# Side-chain swaps in a minibinder against a Chromobacterium universal stress protein

The target is a universal stress protein from Chromobacterium, and the binder is a 63-residue minibinder. All structures and binding outcomes here are computed predictions, not measurements.

Target sequence: MIRKILVDFDTSRLAVQSVSRILTMAQRLEASVTLLLIRPQLDELMTDNHQAFVQAVLQQTEGERQVVEREAQLHGVALYVEVVGSGHIADTLLAFSQQHRFDLLVVGKLHVHHRLQDAVFGEVWKQVMAQAKLPVLLLPGQDVE

Starting design: NSDELEEVVVRTPDELEKHLGPDTLAVPFPDAGEIVVFRSENEEALIRGPVRALIAGARRAQQ

Folding the sequences together gives this model.
Amino acid sequence: MIRKILVDFDTSRLAVQSVSRILTMAQRLEASVTLLLIRPQLDELMTDNHQAFVQAVLQQTEGERQVVEREAQLHGVALYVEVVGSGHIADTLLAFSQQHRFDLLVVGKLHVHHRLQDAVFGEVWKQVMAQAKLPVLLLPGQDVE
Amino acid sequence: NSDELEEVVVRTPDELEKHLGPDTLAVPFPDAGEIVVFRSENEEALIRGPVRALIAGARRAQQ
């Protein structure tokens, strides 16, 4: 039975419109949805101030989050947002899903080349599937930069 | 194929990549070293119709 859905909510890997489709699914299942925002926390000053790090991530994603939050309200779906500092995206998704007992993990299929000097977006979904122990829904992403 | 889910069994993420549809549900069975792949070519059907079938298939496979 699927009651708790975890979403890798990074618009470079998963389009916001794909999350809207997940909300329709969640409504039918009477499941909750958690958006997981994973960002590297490389600055030691930011590491020492977790609250400032979380607020910065929430501000950077406000536009995309507001779209999804509004749609969750319209569908009557319980929506949660969580922020985690990590440079190990696939490992973080899997660990968070196990620790909090999620039933379904949603990941984008898009291979996105990061435009900054650190082109680290490999195939996160492949790394997830190499170690996953729960159902994974692979949805198309959208290149947003 | 109308409302039926296509099912393919693969063993690695590289094999899985060869069978991706627009939306793909992948259910791992670590003890067997397998990944059962469910696909639907109809985007609308994946969200509304096949979701119940994918969940039932995933639940059965977890036993």

The binder lays its second strand along a target strand, with binder Thr24 and Ala26 pairing backbone to backbone with target Leu138 and Val136. On one side, its first helix covers target Trp125 and Met129, and its Asp14 and Glu17 form salt bridges with target Lys126. The loop that follows offers backbone hydrogen bonds to target Lys109. On the other side, the second helix meets target Arg21 and Arg28.

Each mutant is built on and compared with the working design, the best so far. Its swaps carry forward only if it improves on that design.

## 1. P13I, A26F and I47E

Binder Pro13 rests against target Lys126, Met129 and Ala130, the strand residue Ala26 against target Met129, and binder Ile47 against target Arg21. With the starting design as the baseline, these swaps sharply lower predicted affinity. No reliable pose emerges. Phenylalanine may crowd the strand pairing, but the three effects cannot be separated.

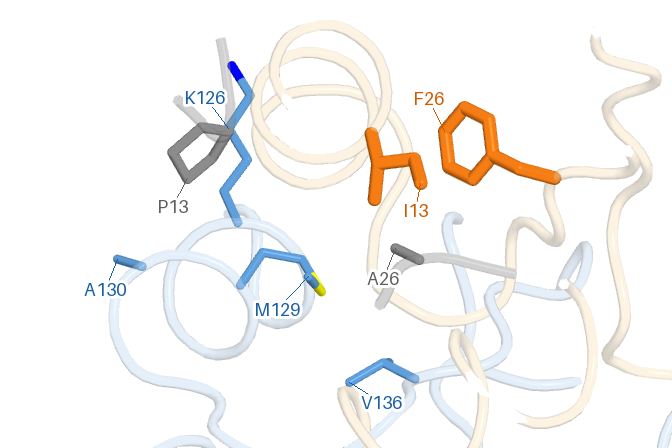
P13I and A26F laid onto the earlier pose, with old side chains gray, new ones orange, and target Lys126, Met129, Ala130 and Val136 blue. These views use one predicted model apiece and draw its polar contacts as dashes; a bond that most other predictions lack is treated as absent in the text.

## 2. L20N, D23N and T24W

Binder Leu20 touches target Lys109 and Trp125, Asp23 forms a salt bridge with target Arg21, and Thr24 pairs with target Leu138. The swaps render the binder less potent in the prediction. Trp24 keeps the pairing and lies against target Lys109 and Leu138, but Asn20 finds no lasting contact and Asn23 loses the bridge. Those losses probably outweigh the added packing.

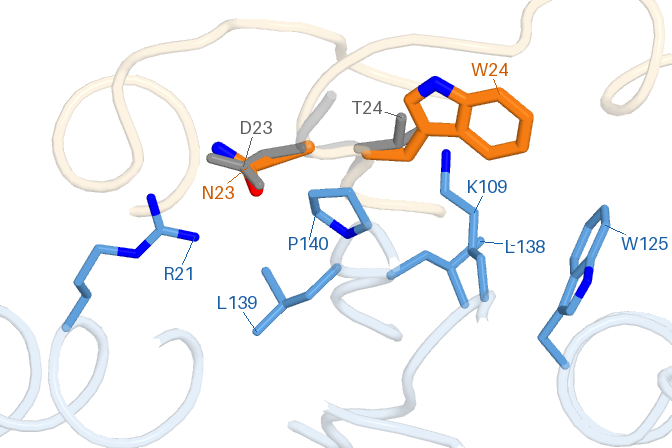
T24W and D23N among target Arg21, Lys109, Leu138 and Leu139.

## 3. L46I

Leu46, in the binder's second helix, has no consistent contact with the target. The swap leaves the predicted hold tighter, and this mutant becomes the working design. Ile46 only grazes target Leu137, while binder Glu43 trades its packing and salt bridge with target Arg21 for a backbone hydrogen bond. These contacts hardly explain the gain; the branched side chain may seat the helix differently.

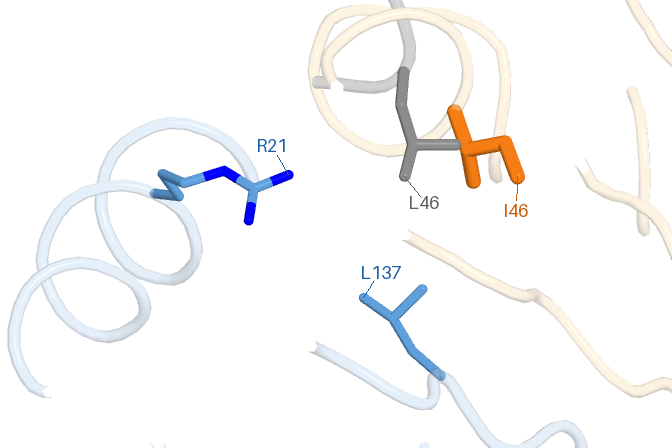
L46I beside target Arg21 and Leu137.

## 4. L25I

Leu25, on the binder's pairing strand, lies against target Leu137. Relative to the working design, the swap greatly lowers predicted affinity. Ile25 reaches both Leu137 and Leu139 of the target, but binder Gly21 and Pro22 lose their backbone hydrogen bonds to target Lys109. In this pose, branching close to the backbone may displace the preceding loop.

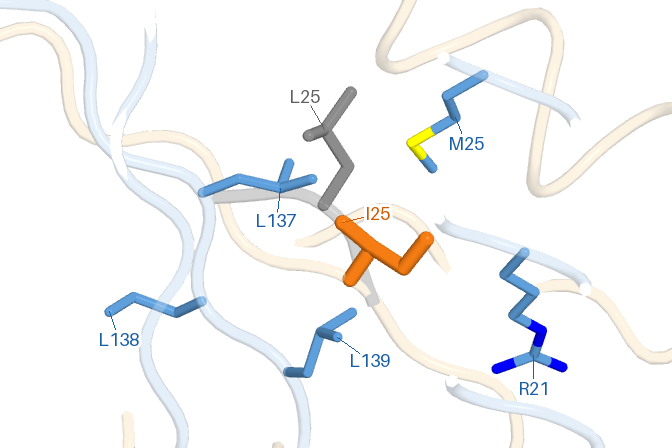
L25I near target Leu137, Leu138 and Leu139, with the old binder laid onto the new pose.

## 5. P22D

Pro22, in the binder's loop, hydrogen-bonds through its backbone to target Lys109. The swap is predicted to render the binder less potent. Asp22 merely brushes that lysine and target Leu138 to Pro140, forming no salt bridge, and the second helix rearranges its contacts. Proline's rigidity probably helps present the loop backbone in this pose.

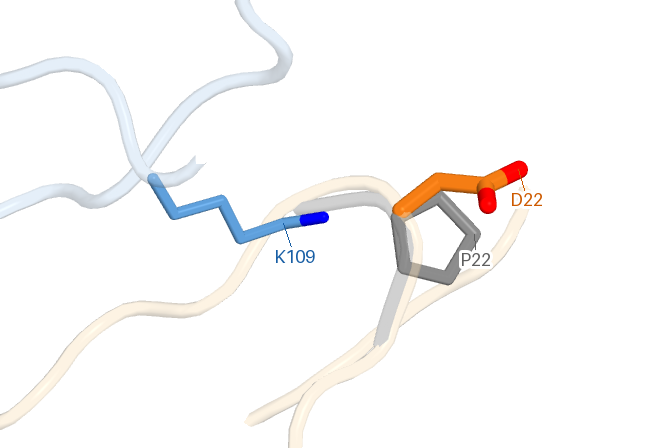
P22D beside target Lys109.

## 6. E44D, I46L and R59E

Binder Glu44 forms a salt bridge with target Arg21, while Ile46 and Arg59 graze target Leu137 and Pro135. The swaps leave the modelled hold looser. The pose shifts, Asp44 bridges to target Arg28 instead, and Glu59 has no stable partner. Undoing the helpful L46I plausibly accounts for some of the loss.

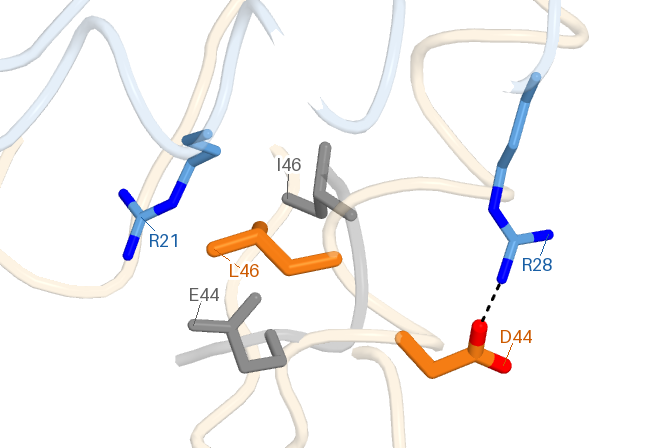
E44D and I46L near target Arg21 and Arg28, with the old binder laid onto the new pose.

## 7. P13K, D14W and E44P

Binder Pro13 sits on the target helix bearing Lys126, Asp14 bridges to that lysine, and Glu44 bridges to target Arg21. Against the working design, the swaps lower predicted affinity by a wide margin, leaving no dependable pose. Removing two bridging acids, putting lysine near lysine and placing proline in a helix could each contribute.

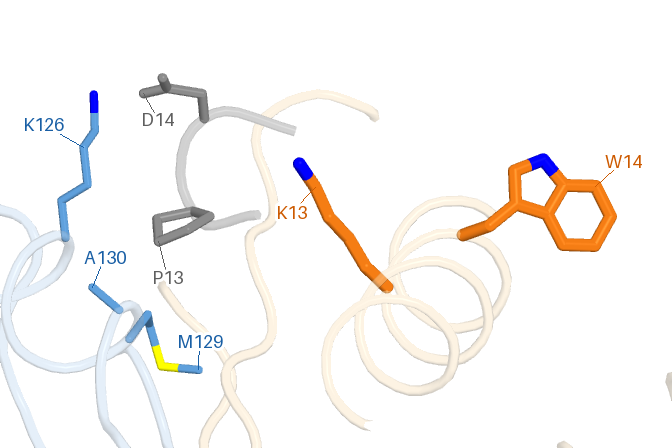
P13K and D14W laid onto the earlier pose, with target Lys126, Met129 and Ala130.

## 8. E17D, P22D and R52D

Binder Glu17 touches target Trp125 and bridges to Lys126, Pro22 bonds to target Lys109, and Arg52 both touches target Leu29 and bonds to its backbone. The swaps render the binder far less potent, as modelled. Asp17 and Asp22 keep those interactions, though Asp17 lies near the like-charged target Glu123. Asp52 loses contact, and binder Arg48 sits near target Arg28 without its former hydrogen bond, so a poorly anchored second helix may be part of the cost.

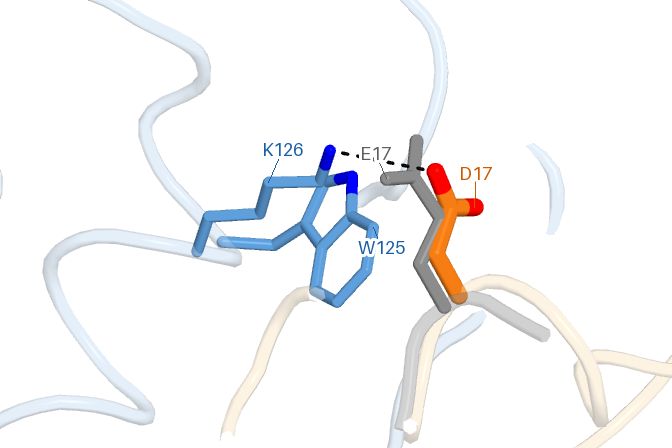
E17D beside target Trp125 and Lys126.

## 9. E17D, D23N and R48D

Binder Glu17 and Asp23 bridge to target Lys126 and Arg21, and binder Arg48 makes a backbone hydrogen bond to target Arg28. The swaps leave the predicted hold looser. Asp17 keeps its bridge and Asp48 gains one to target Arg28, but Asn23 loses its own, and binder Pro22 releases target Lys109. Both mutants carrying D23N so far lose ground, which suggests the charge matters in this pose, though neither isolates it.

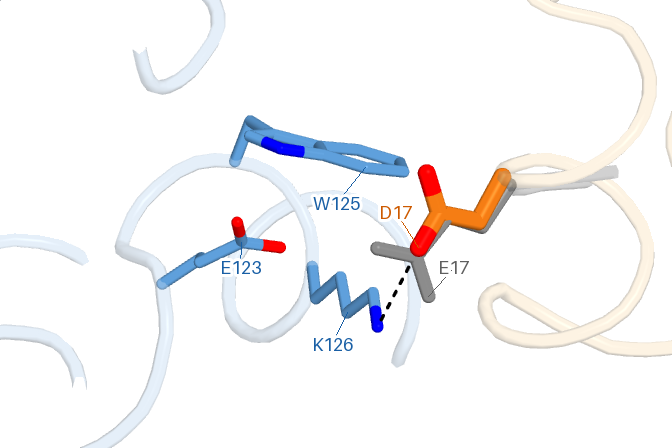
E17D among target Glu123, Trp125 and Lys126.

## 10. E44V, I46D and I47S

Binder Glu44 bridges to target Arg21, Ile46 grazes target Leu137, and Ile47 nestles among target Arg21, Met25, Leu137 and Leu139. The swaps lower computed affinity from the working design's level. Val44 makes no lasting contact, Asp46 skims target Arg21, and Ser47 touches target Thr24. Serine is probably too small and polar to cover the patch that isoleucine fills, although the other swaps may share the blame.

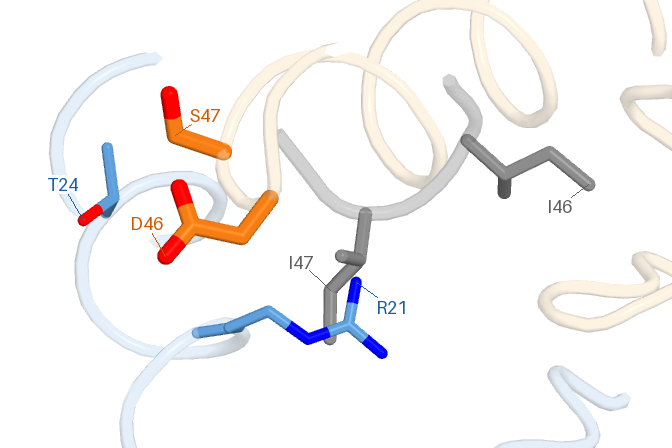
I47S and I46D near target Arg21 and Thr24, with the old binder laid onto the new pose.

## 11. A45V

Ala45, in the binder's second helix, has no regular partner on the target. The swap is predicted to render the binder much less potent. There is no trustworthy pose, and contacts offer no explanation. Valine is bulkier and less suited to helices than alanine, so it may disturb the binder's own fold.

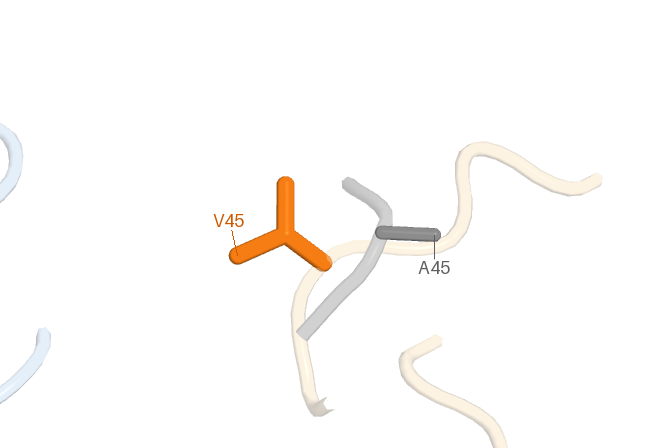
A45V laid onto the earlier pose, with no target residue close enough to draw.

## 12. P50V

Binder Pro50, in the same helix, also lacks a persistent target contact. The swap leaves the computed hold far looser. Val50 reaches target Met25, but the pose shifts, and binder Pro22 and Asp23 lose their links to target Lys109 and Arg21. The proline may set a helix shape that the rest of the interface relies on.

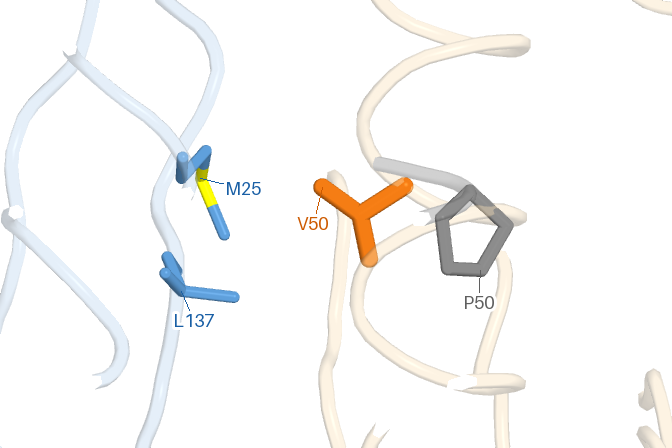
P50V near target Met25 and Leu137, with the old binder laid onto the new pose.

## 13. R48F, R52K and I55H

Binder Arg48 and Arg52 hydrogen-bond to target Arg28 and Leu29, and Ile55 lies against target Ile2 and Pro135. With the working design as the baseline, the swaps steeply lower predicted affinity. The mutant has no convincing pose. Changing three successive turns of one helix face, including a polar ring at a hydrophobic contact, may spoil its fit.

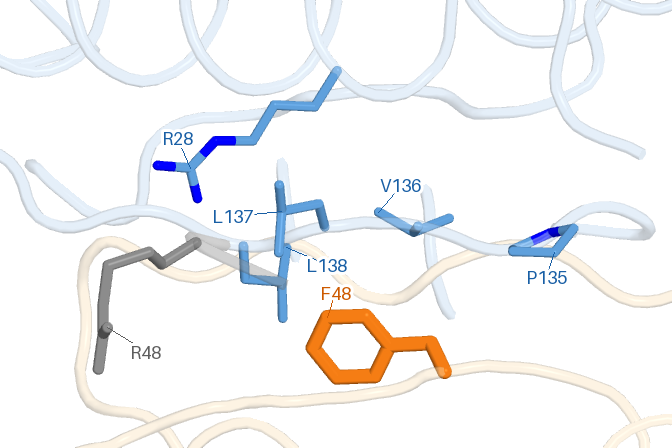
R48F laid onto the earlier pose, with target Arg28 and Pro135 to Leu138.

## 14. D14W

Asp14, in the binder's first helix, forms a salt bridge with target Lys126. This single swap renders the binder far less potent in the prediction, with no reliable pose. It could therefore suffice to explain mutant 7. The lost charge pair is a likely cause, though the bulk of tryptophan may also matter.

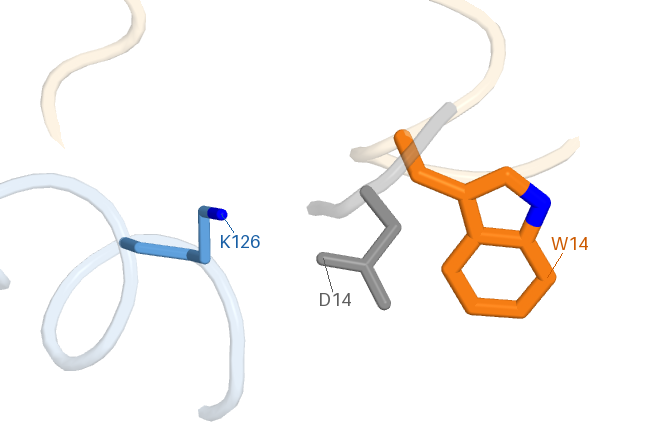
D14W laid onto the earlier pose, with target Lys126.

## 15. A26S, R52A and I55L

Binder Ala26 touches target Met129 and pairs with Val136, Arg52 holds target Leu29, and Ile55 meets target Ile2 and Pro135. The swaps leave the predicted hold much looser. No pose is firm enough to read. A hydroxyl in a nonpolar spot could be costly, as could trimming Arg52, but neither is tested alone.

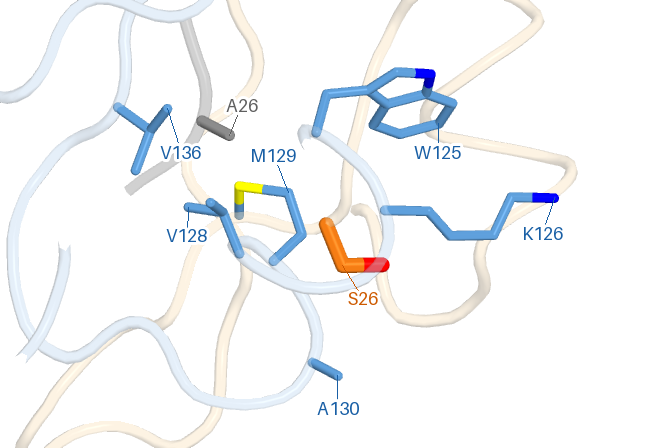
A26S laid onto the earlier pose, with target Trp125, Val128, Met129 and Val136.

## 16. P13I, V27F and R48D

Binder Pro13 contacts target Lys126, Met129 and Ala130, Val27 touches target Pro135, and Arg48 bonds to target Arg28. The swaps drop modelled affinity far below that of the working design. In a shifted pose, Phe27 still meets target Pro135 and Asp48 bridges to target Arg28, but Ile13 misses target Ala130 and binder Asp14 loses its salt bridge. Replacing Pro13 may unseat the first helix, though no mutant isolates that swap.

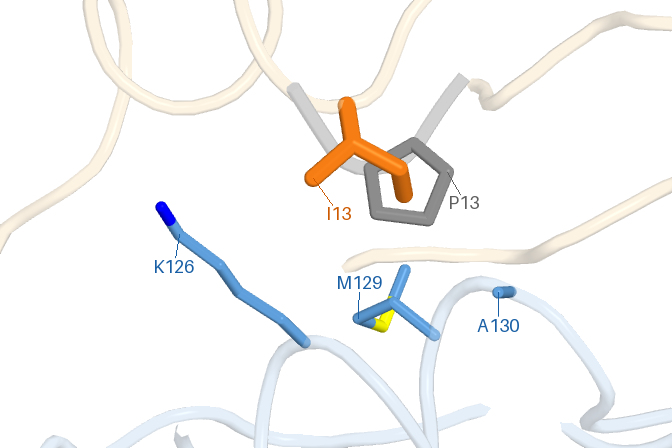
P13I beside target Lys126, Met129 and Ala130.

## 17. E17D, P28K and R48D

Binder Glu17 contacts target Trp125 and Lys126, Pro28 rests on the target loop from Ala132 to Leu134, and Arg48 bonds to target Arg28. The swaps are predicted to render the binder more potent, and all three join the working design.

The strand pairing slides by two residues: binder Lys28 now pairs with target Val136, and binder Ala26 with target Leu138. The lysine also lies against target Met129 and hydrogen-bonds to the backbone of Met129 and Ala132. Asp17 bridges to target Lys109, which the binder's loop backbone releases, and Asp48 bridges to target Arg28.

Proline has no backbone NH to donate, so replacing it plausibly permits the new register, while the lysine's amine suits the free carbonyls at the end of a target helix. E17D and R48D also occur in the unsuccessful mutant 9, which points toward P28K, but the gain can only be assigned to the trio.

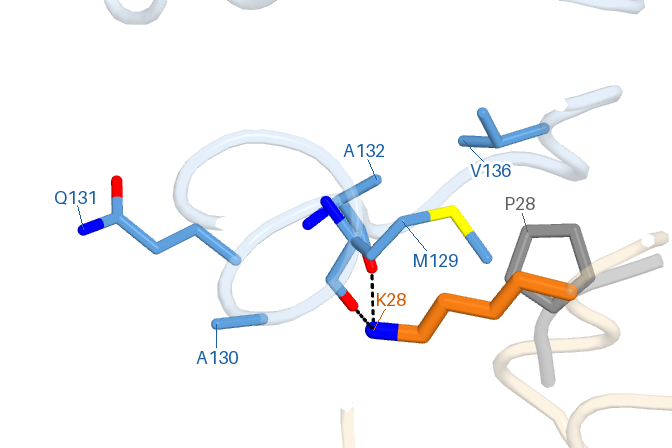
P28K near target Met129, Ala132 and Val136, with the old binder laid onto the new pose.

## 18. D17E, P22D and L25I

Binder Asp17 bridges to target Lys109 and touches Trp125, Pro22 now has no stable contact, and Leu25 covers target Leu137 and Leu139. The swaps leave the predicted hold about as it was and are not kept. Glu17 bridges to target Lys126, Asp22 skims target Gly141 and Gln142, and Ile25 keeps both leucine contacts. Two formerly harmful swaps seem tolerated here, probably because the new register no longer depends on the loop's bonds to target Lys109.

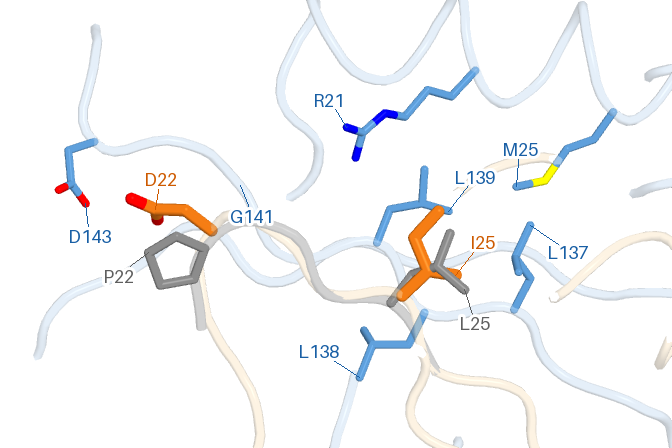
L25I and P22D among target Leu137, Leu138, Leu139 and Gly141.

## 19. D17E

Binder Asp17, which contacts target Lys109 and Trp125, now changes alone. The swap keeps predicted affinity near baseline, so the working design stands. Glu17 stays on target Trp125 and bridges to target Lys126, close to Glu123. One salt bridge apparently substitutes for the other, suggesting that E17D is not needed for the gain in mutant 17.

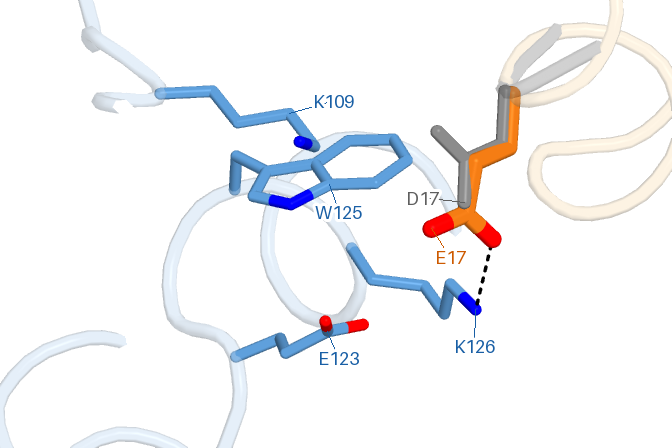
D17E among target Lys109, Glu123, Trp125 and Lys126.

## The final design and what this target wants

The best design is mutant 17, which carries E17D, P28K, L46I and R48D. It is predicted to bind far better than the starting design, with a confidently modelled interface.

Final design: NSDELEEVVVRTPDELDKHLGPDTLAVKFPDAGEIVVFRSENEEAIIDGPVRALIAGARRAQQ

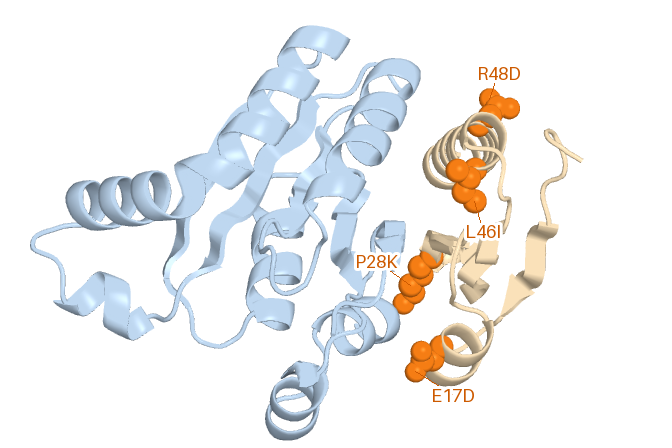
The final complex, with the target pale blue, the binder pale orange, and side chains that differ from the start as orange spheres.

The predictions favor a binder strand that pairs with target Val136 and Leu138, best through binder positions 28 and 26. Lysine at 28 supplies both a backbone NH and a side chain that reaches the end of the target helix. Position 26 stays alanine, its replacements having fared badly, though only alongside other swaps.

They also favor nonpolar cover on both sides of that strand. Binder Pro13, Leu16 and Ile35 surround target Met129, binder Leu20 and Leu25 cover target Leu137 to Pro140, and binder Ile47, Pro50, Val51 and Ile55 line target Met25 and Leu29. Around this core, acids answer the target's basic residues: binder Asp14 for target Lys126, either acid at 17 for target Lys109 or Lys126, Glu43 for target Arg21, and Glu44 and Asp48 for target Arg28.

Positions with little direct contact count too, and isoleucine is preferred to leucine at binder position 46. Judging from the earlier pose, the swaps to avoid are tryptophan at 14 and valine at 45 or 50, along with P22D and L25I wherever the loop backbone holds target Lys109. In these predictions, a new local contact seldom pays for anchors lost elsewhere.